Substitutions in a minibinder against a DUF4878 domain-containing protein

The starting design is a 65-residue minibinder that sets two helices against a DUF4878 domain-containing protein from an Actinomycetes bacterium.

Target sequence: MRRLALLFVASLALAACGSSSQTSTNGDAAAKAQIKSAYQKFFSGQTSVSDRVSLLQNGPQFKTAIQALASNPLAKNVNVAVSSVRLEGANEAKVVYTVKLGSAGLPKQTGTAVRENGTWKVGYASLCRLVALQGSTPPACKP

Starting design: NPEYEKAFIAFVVAIIRQQIADIRRRLRRRRRKKGKSKEEKAEERELEQLLQQALEFLRELEALQ

Structure prediction before any mutation:
């Protein structure tokens, strides 16, 4: 009587394909480039009224003010530098940027980008954040 | 929409005020320095011109609020 029972049960651990989507690596770079472009165009003094409206979340709500301020010569010297973009899901991002007027620049700011109907736009919360630093909260910026 | 329009004007005011503060800080540094070069004097004049333009624009914006 000699029991040779070595049953190695090979447990096939099915590696669950992680839902961590590596599917967006090329999509992530494209999204970041689009967000950077949206910020650069939105803040550029050379951008048309219609394009600036289209680059802002809820942009049509701002159209009259964007149009009224477009003719000021000082606004034509405004630009932005985007330092970083961090995607936060498929339709949101955080953006670090600096608004410039000629050689004068502001401190780095944190803003948002949102994707609406397949198009990346400047989040209007970015405007509200700058306004809040001045100690005011316009009604449109209240939650 | 009037409420969004007010928010946009306030946003532009916030930007201009921050730029004025930055220009003023740069001018204070320049004005304390002795023996400035021609380039440094030209930069100071440019900052002074930008400041006056920014202050005029701010007055116009504040009149809209």
């Amino acid at each position: 009587m000699r029991r040779l029972a070595l049953l190695f049960v090979a447990s096939l651990a099915l590696a669950a394909c992680g839902s961590s989507s590596q599917t967006s690596t090329n999509g992530d770079a494209a999204a970041k480039a689009q967000i950077k472009s949206a910020y650069q165009k939105f803040f550029s003094g050379q951008t048309s009224v219609s394009d600036r409206v289209s680059l802002l979340q809820n942009g049509p709500q701002f159209k009259t003010a964007i149009q009224a301020l477009a003719s000021n010569p000082l606004a034509k010297n405004v630009n932005v530098a985007v330092s970083s973009v961090r995607l936060e899901g498929a339709n949101e991002a955080k953006v670090v940027y600096t608004v410039k007027l000629g050689s004068a620049g502001l401190p780095k700011q944190t803003g948002t980008a949102v994707r609406e109907n397949g198009t990346w736009k400047v989040g209007y919360a970015s405007l509200c954040r700058l306004v809040a630093l001045q100690g005011s909260t316009p009604p449109a910026c209240k939650p | 929409n009037p409420e969004y329009e007010k928010a946009f004007i306030a946003f532009v005011v916030a930007i201009i005020r921050q730029q004025i503060a930055d220009i003023r800080r740069r001018l204070r540094r320049r004005r304390r320095k002795k023996g400035k070069s021609k380039e440094e004097k030209a930069e100071e004049r440019e900052l002074e011109q930008l400041l006056q333009q920014a202050l005029e624009f701010l007055r116009e914006l504040e009149a809209l609020q």

The binder's first helix supplies most of the interface. Its Y4, F8 and F11 lie on a largely nonpolar surface that includes target F43, F62, L69 and L127, while its Q19, I23 and R26 follow a target strand and loop from L101 to L106. The second helix adds F57 and L61. All structures and outcomes here are computational predictions, not laboratory measurements. Each step alters the best design so far, the incumbent, and is compared with it.

Step 1. In the first helix, Y4 rests on target Q61, F62 and A140, and R26 hydrogen-bonds to the backbone of target S103. What do Y4F and R26V do together?

Result: Predicted affinity is lower, and the pair is dropped. The binder cannot be placed reliably on the target, so there are no contacts to show which substitution is responsible.

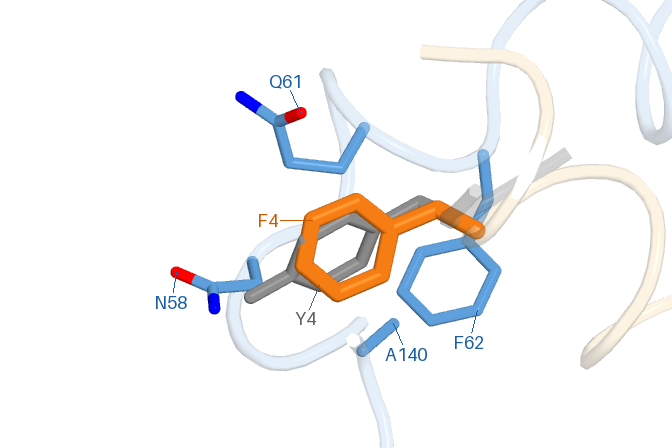
Y4F beside target N58, Q61, F62 and A140, with the old side chain gray, the new one orange and target residues blue. Throughout, dashed lines are the polar contacts of just the one model drawn; the text follows the consensus of the predictions, so the two can differ.

Step 2. How does R26Q alone fare, replacing the arginine that bonds to the backbone of target S103?

Result: The prediction is about level, and R26 stays. Glutamine only grazes target S103 and A104, which suggests that the lost hydrogen bond contributes little.

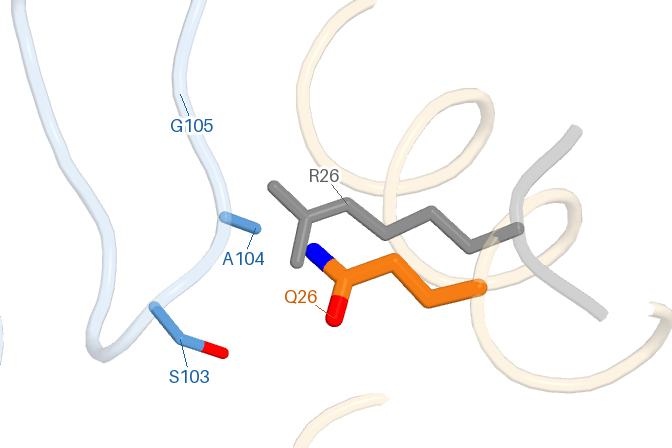
R26Q beside target S103, A104 and G105.

Step 3. E5, in the first helix, hydrogen-bonds to target T64 and touches A65, while L61, in the second, meets target L69. What follows from E5K with L61I?

Result: The calculation disfavors the pair, which is discarded, and yields no dependable bound arrangement. Either the charge reversal or the altered branching could be the cause.

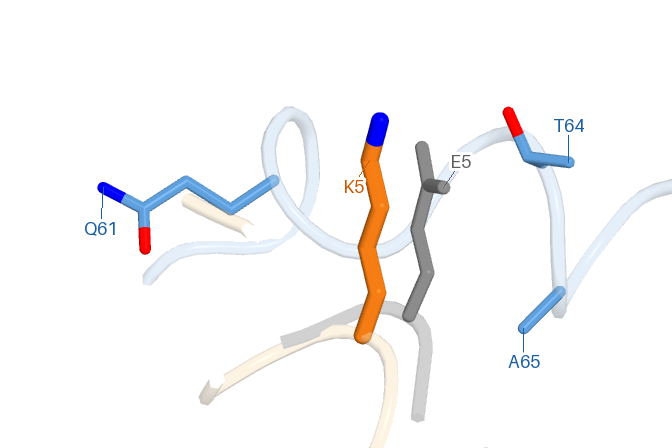
E5K near target Q61, T64 and A65.

Step 4. What happens when Y4N puts a small amide in place of the ring lying on target Q61, F62 and A140?

Result: Y4N is predicted to impair binding, and tyrosine stays. The binder's placement becomes uncertain, possibly because asparagine is too small and polar to cover this patch.

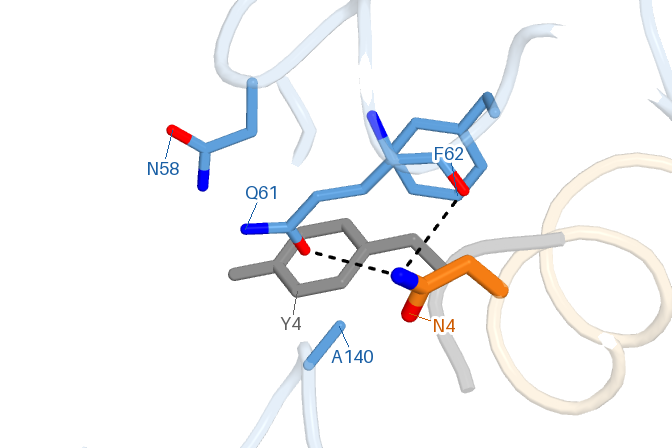
Y4N near target N58, Q61, F62 and A140.

Step 5. Farther along the first helix, Q19 lies against target L101 and L106. How does Q19F compare?

Result: Predicted affinity is much higher, and Q19F enters the incumbent. The ring keeps both leucines and adds target V99, K100 and G105, probably burying nonpolar surface that an amide covers poorly. Elsewhere, binder F11, I15 and L50 gain target F42, L106 and N77 respectively, while binder A14 loses target L130.

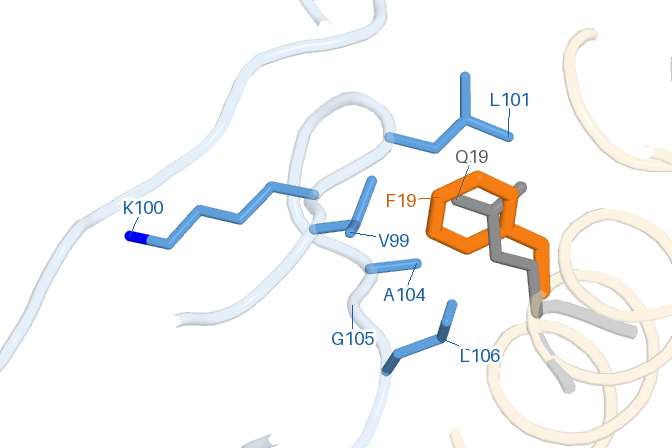
Q19F among target V99, K100, L101, G105 and L106.

Step 6. R17, in the first helix, just brushes target Q134, and E46, in the second, hardly reaches target G102 and S103. What is the effect of R17L with E46Q?

Result: Predicted binding is about the same, and neither is kept. L17 skims target Q134 and Q46 skims target N77, so both positions appear peripheral.

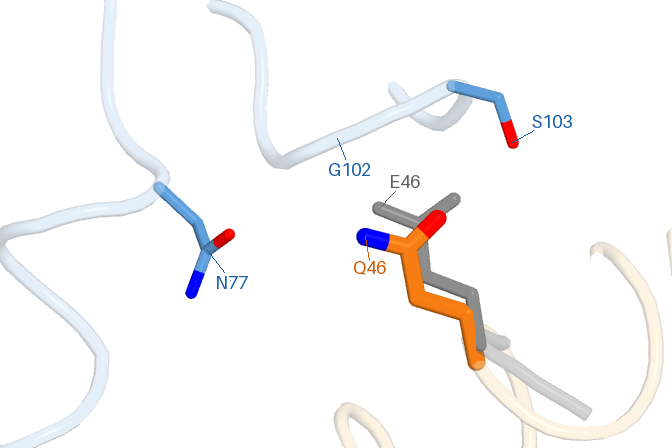
E46Q near target N77, G102 and S103.

Step 7. A10, in the first helix, sits against target V131. What does the longer, charged side chain of A10E do?

Result: The calculation has no clear preference, so alanine stays. Glutamate retains target V131, reaches P138 and hydrogen-bonds to S136. The cost of drawing a charge out of water may cancel those gains.

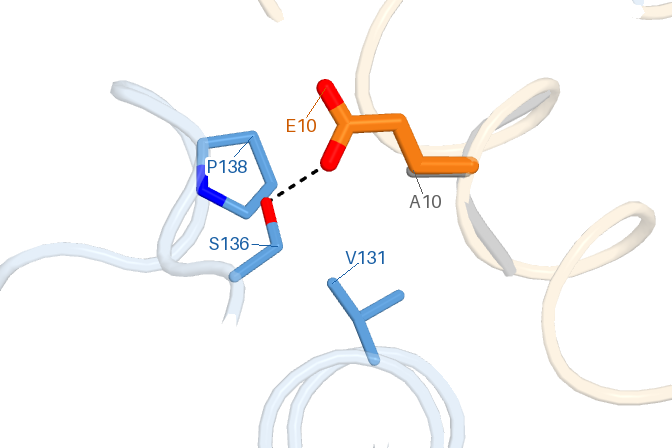
A10E beside target V131, S136 and P138.

Step 8. In the second helix, L50 contacts target N77 and L101. How does L50Q fare?

Result: It comes out behind in the prediction and is dropped. Glutamine loses both contacts and only grazes target L74, although binder F19 gains target A104. The likely cost is lost nonpolar cover over target L101.

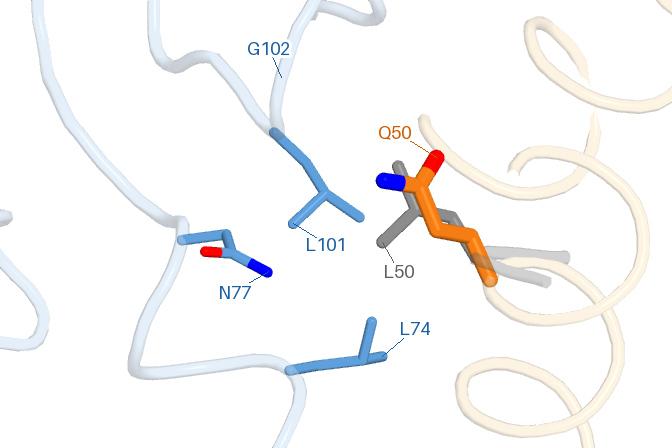
L50Q near target L74, N77, L101 and G102.

Step 9. The incumbent's Y4 touches target N58, Q61, F62, Y124 and A140. What does Y4F do by itself?

Result: Predicted affinity hardly moves, and tyrosine remains. Phenylalanine holds target Q61, F62 and A140, while binder E3 loses target P139. The hydroxyl seems dispensable. That casts suspicion on R26V in step 1, though the incumbent there lacks F19.

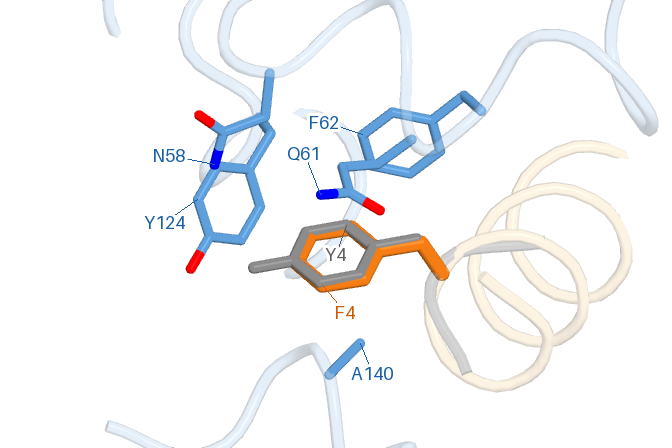
Y4F among target N58, Q61, F62, Y124 and A140.

Step 10. A54, in the second helix, makes only glancing contact with target L74. What comes of enlarging it through A54M?

Result: The substitution is computed to be unfavorable and is set aside. Methionine reaches target L74 and L101, and binder F19 gains target A104, but binder R26 and L50 lose target A104 and N77 respectively. The added bulk may disturb how its neighbors sit.

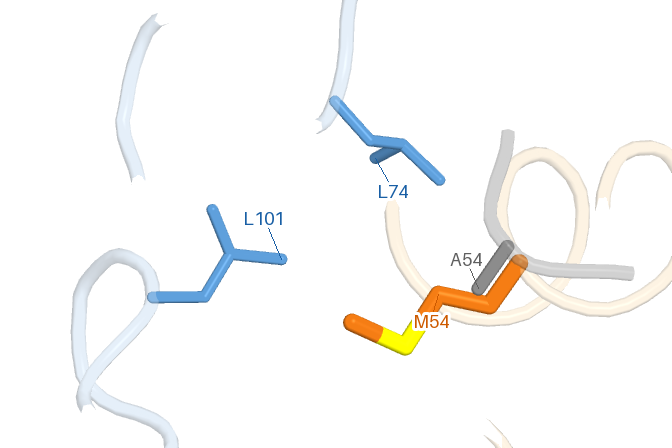
A54M beside target L74 and L101.

Step 11. What if L50Y replaces the leucine resting on target N77 and L101?

Result: L50Y is predicted to improve binding and joins Q19F in the incumbent. Tyrosine keeps both contacts and adds target L74, which binder F57 gives up. Together with L50Q, this suggests that the site rewards a broad nonpolar face spanning the two target leucines.

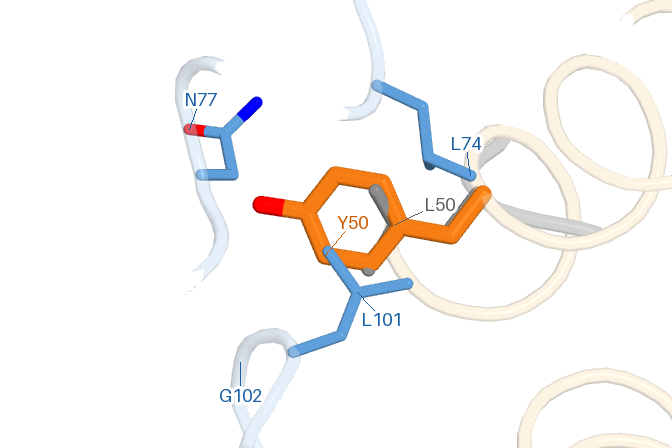
L50Y near target L74, N77, L101 and G102.

Step 12. Binder Y4 now lies on target Q61, F62 and A140, and E43, in the second helix, hydrogen-bonds to target S103. How do Y4F and E43Q perform together?

Result: The pair is computed to be roughly neutral and is not adopted. F4 keeps the ring's contacts and adds target Y124, while Q43 has no lasting partner on the target. The bond from E43 appears to matter little.

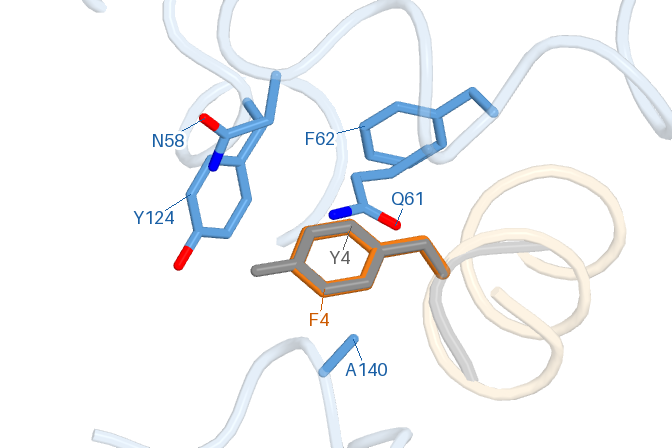
Y4F beside target N58, Q61, F62, Y124 and A140.

Step 13. Q53, in the second helix, leans on target L74. What does the large ring of Q53W do there?

Result: The two designs are about even in the prediction, so glutamine stays. Tryptophan touches target P73 as well as L74, and the contacts do not explain why this brings no gain.

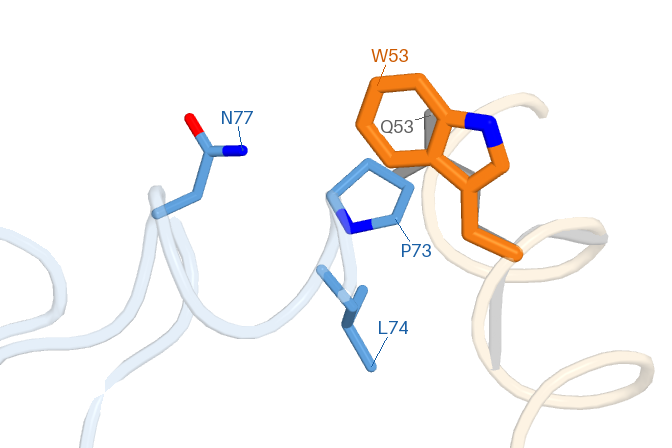
Q53W near target P73, L74 and N77.

Step 14. Early in the first helix, E3 meets target P139. How does removing its charge through E3L turn out?

Result: Predicted affinity is essentially unchanged, and E3 is retained. Leucine meets the same proline, so this contact probably needs no charge.

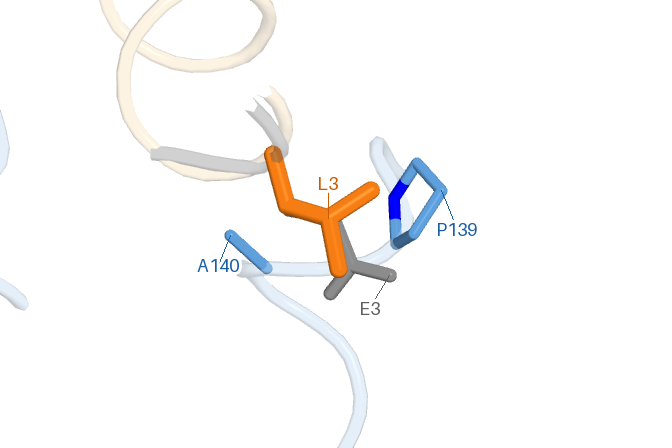
E3L beside target P139 and A140.

Step 15. At the binder's tip, N1 touches target Q61, and their backbones share a hydrogen bond. Binder E5 lies on target T64 and A65, hydrogen-bonding to T64. What do N1S and E5D do?

Result: The calculation favors the pair, and both enter the incumbent. S1 keeps the backbone bond and adds another hydrogen bond to target Q61. D5 still touches target T64 and A65 but now bonds to the backbone of A65. Shorter polar side chains may fit this spot more closely, though neither substitution can be credited alone.

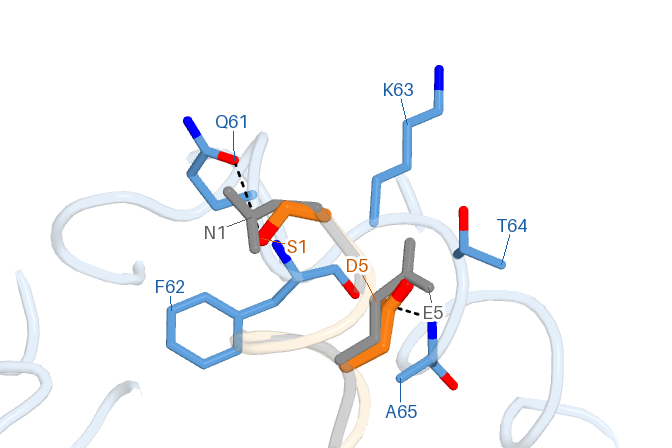
E5D and N1S along target Q61, F62, K63, T64 and A65.

Step 16. Binder Y4 covers target Q61, F62 and A140, and F8, one turn along, nestles among target F62, A65, I66, L69 and L127. What is the outcome of Y4A with F8L?

Result: Predicted affinity is lower, and the incumbent stands. A4 loses target A140, while L8 keeps the same partners as F8. Binder F11 loses target F42, although binder I9, A14 and F57 gain target A65, L130 and P73 respectively. The smaller side chains probably bury less surface, but their effects cannot be separated.

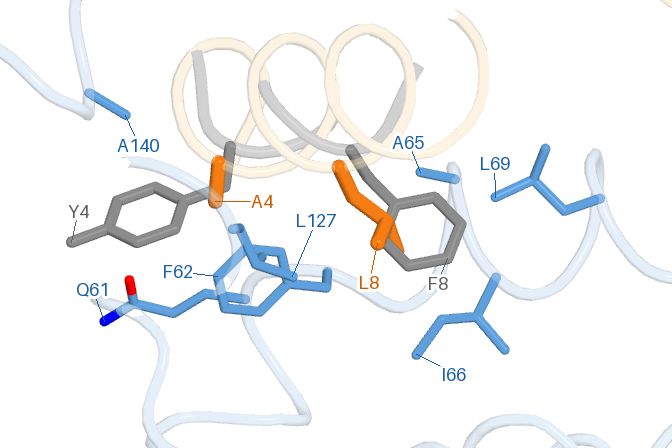
F8L and Y4A among target Q61, F62, A65, I66, L69, L127 and A140.

The best design overall carries N1S, E5D, Q19F and L50Y. It comes out far ahead of the start in the prediction, with a confidently modelled interface.

Final design: SPEYDKAFIAFVVAIIRQFIADIRRRLRRRRRKKGKSKEEKAEERELEQYLQQALEFLRELEALQ

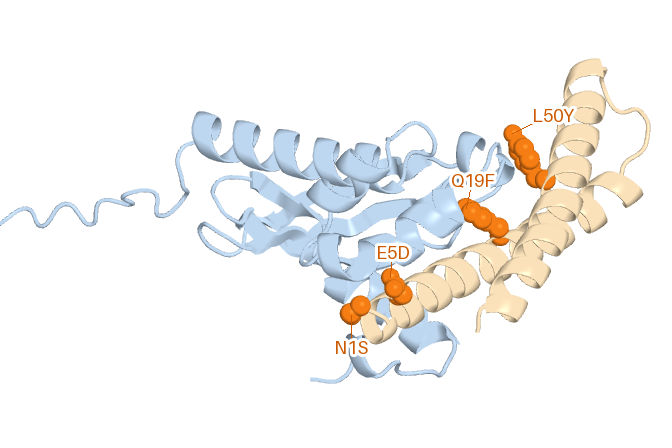
The final complex, with the target pale blue, the binder pale orange and side chains that differ from the start as orange spheres.

Against this target, the predictions favor aromatic side chains around target L101. Binder F19 covers the strand and loop from target V99 to L106, and binder Y50 spans target L74 and L101 while hydrogen-bonding to N77. Binder Y4, F8 and F11 carry the interface over the target's helices, with phenylalanine serving about as well at position 4 once F19 is present. Near target Q61 to A65, the short polar pair S1 and D5 is preferred.

The substitutions tried at binder positions 3, 10, 17, 43, 46 and 53 bring no predicted gain, even when they add contacts. The predictions argue against a small polar residue at binder position 4, shrinking positions 4 and 8 together, glutamine at 50 and methionine at 54, as well as the pairings of E5K with L61I and Y4F with R26V.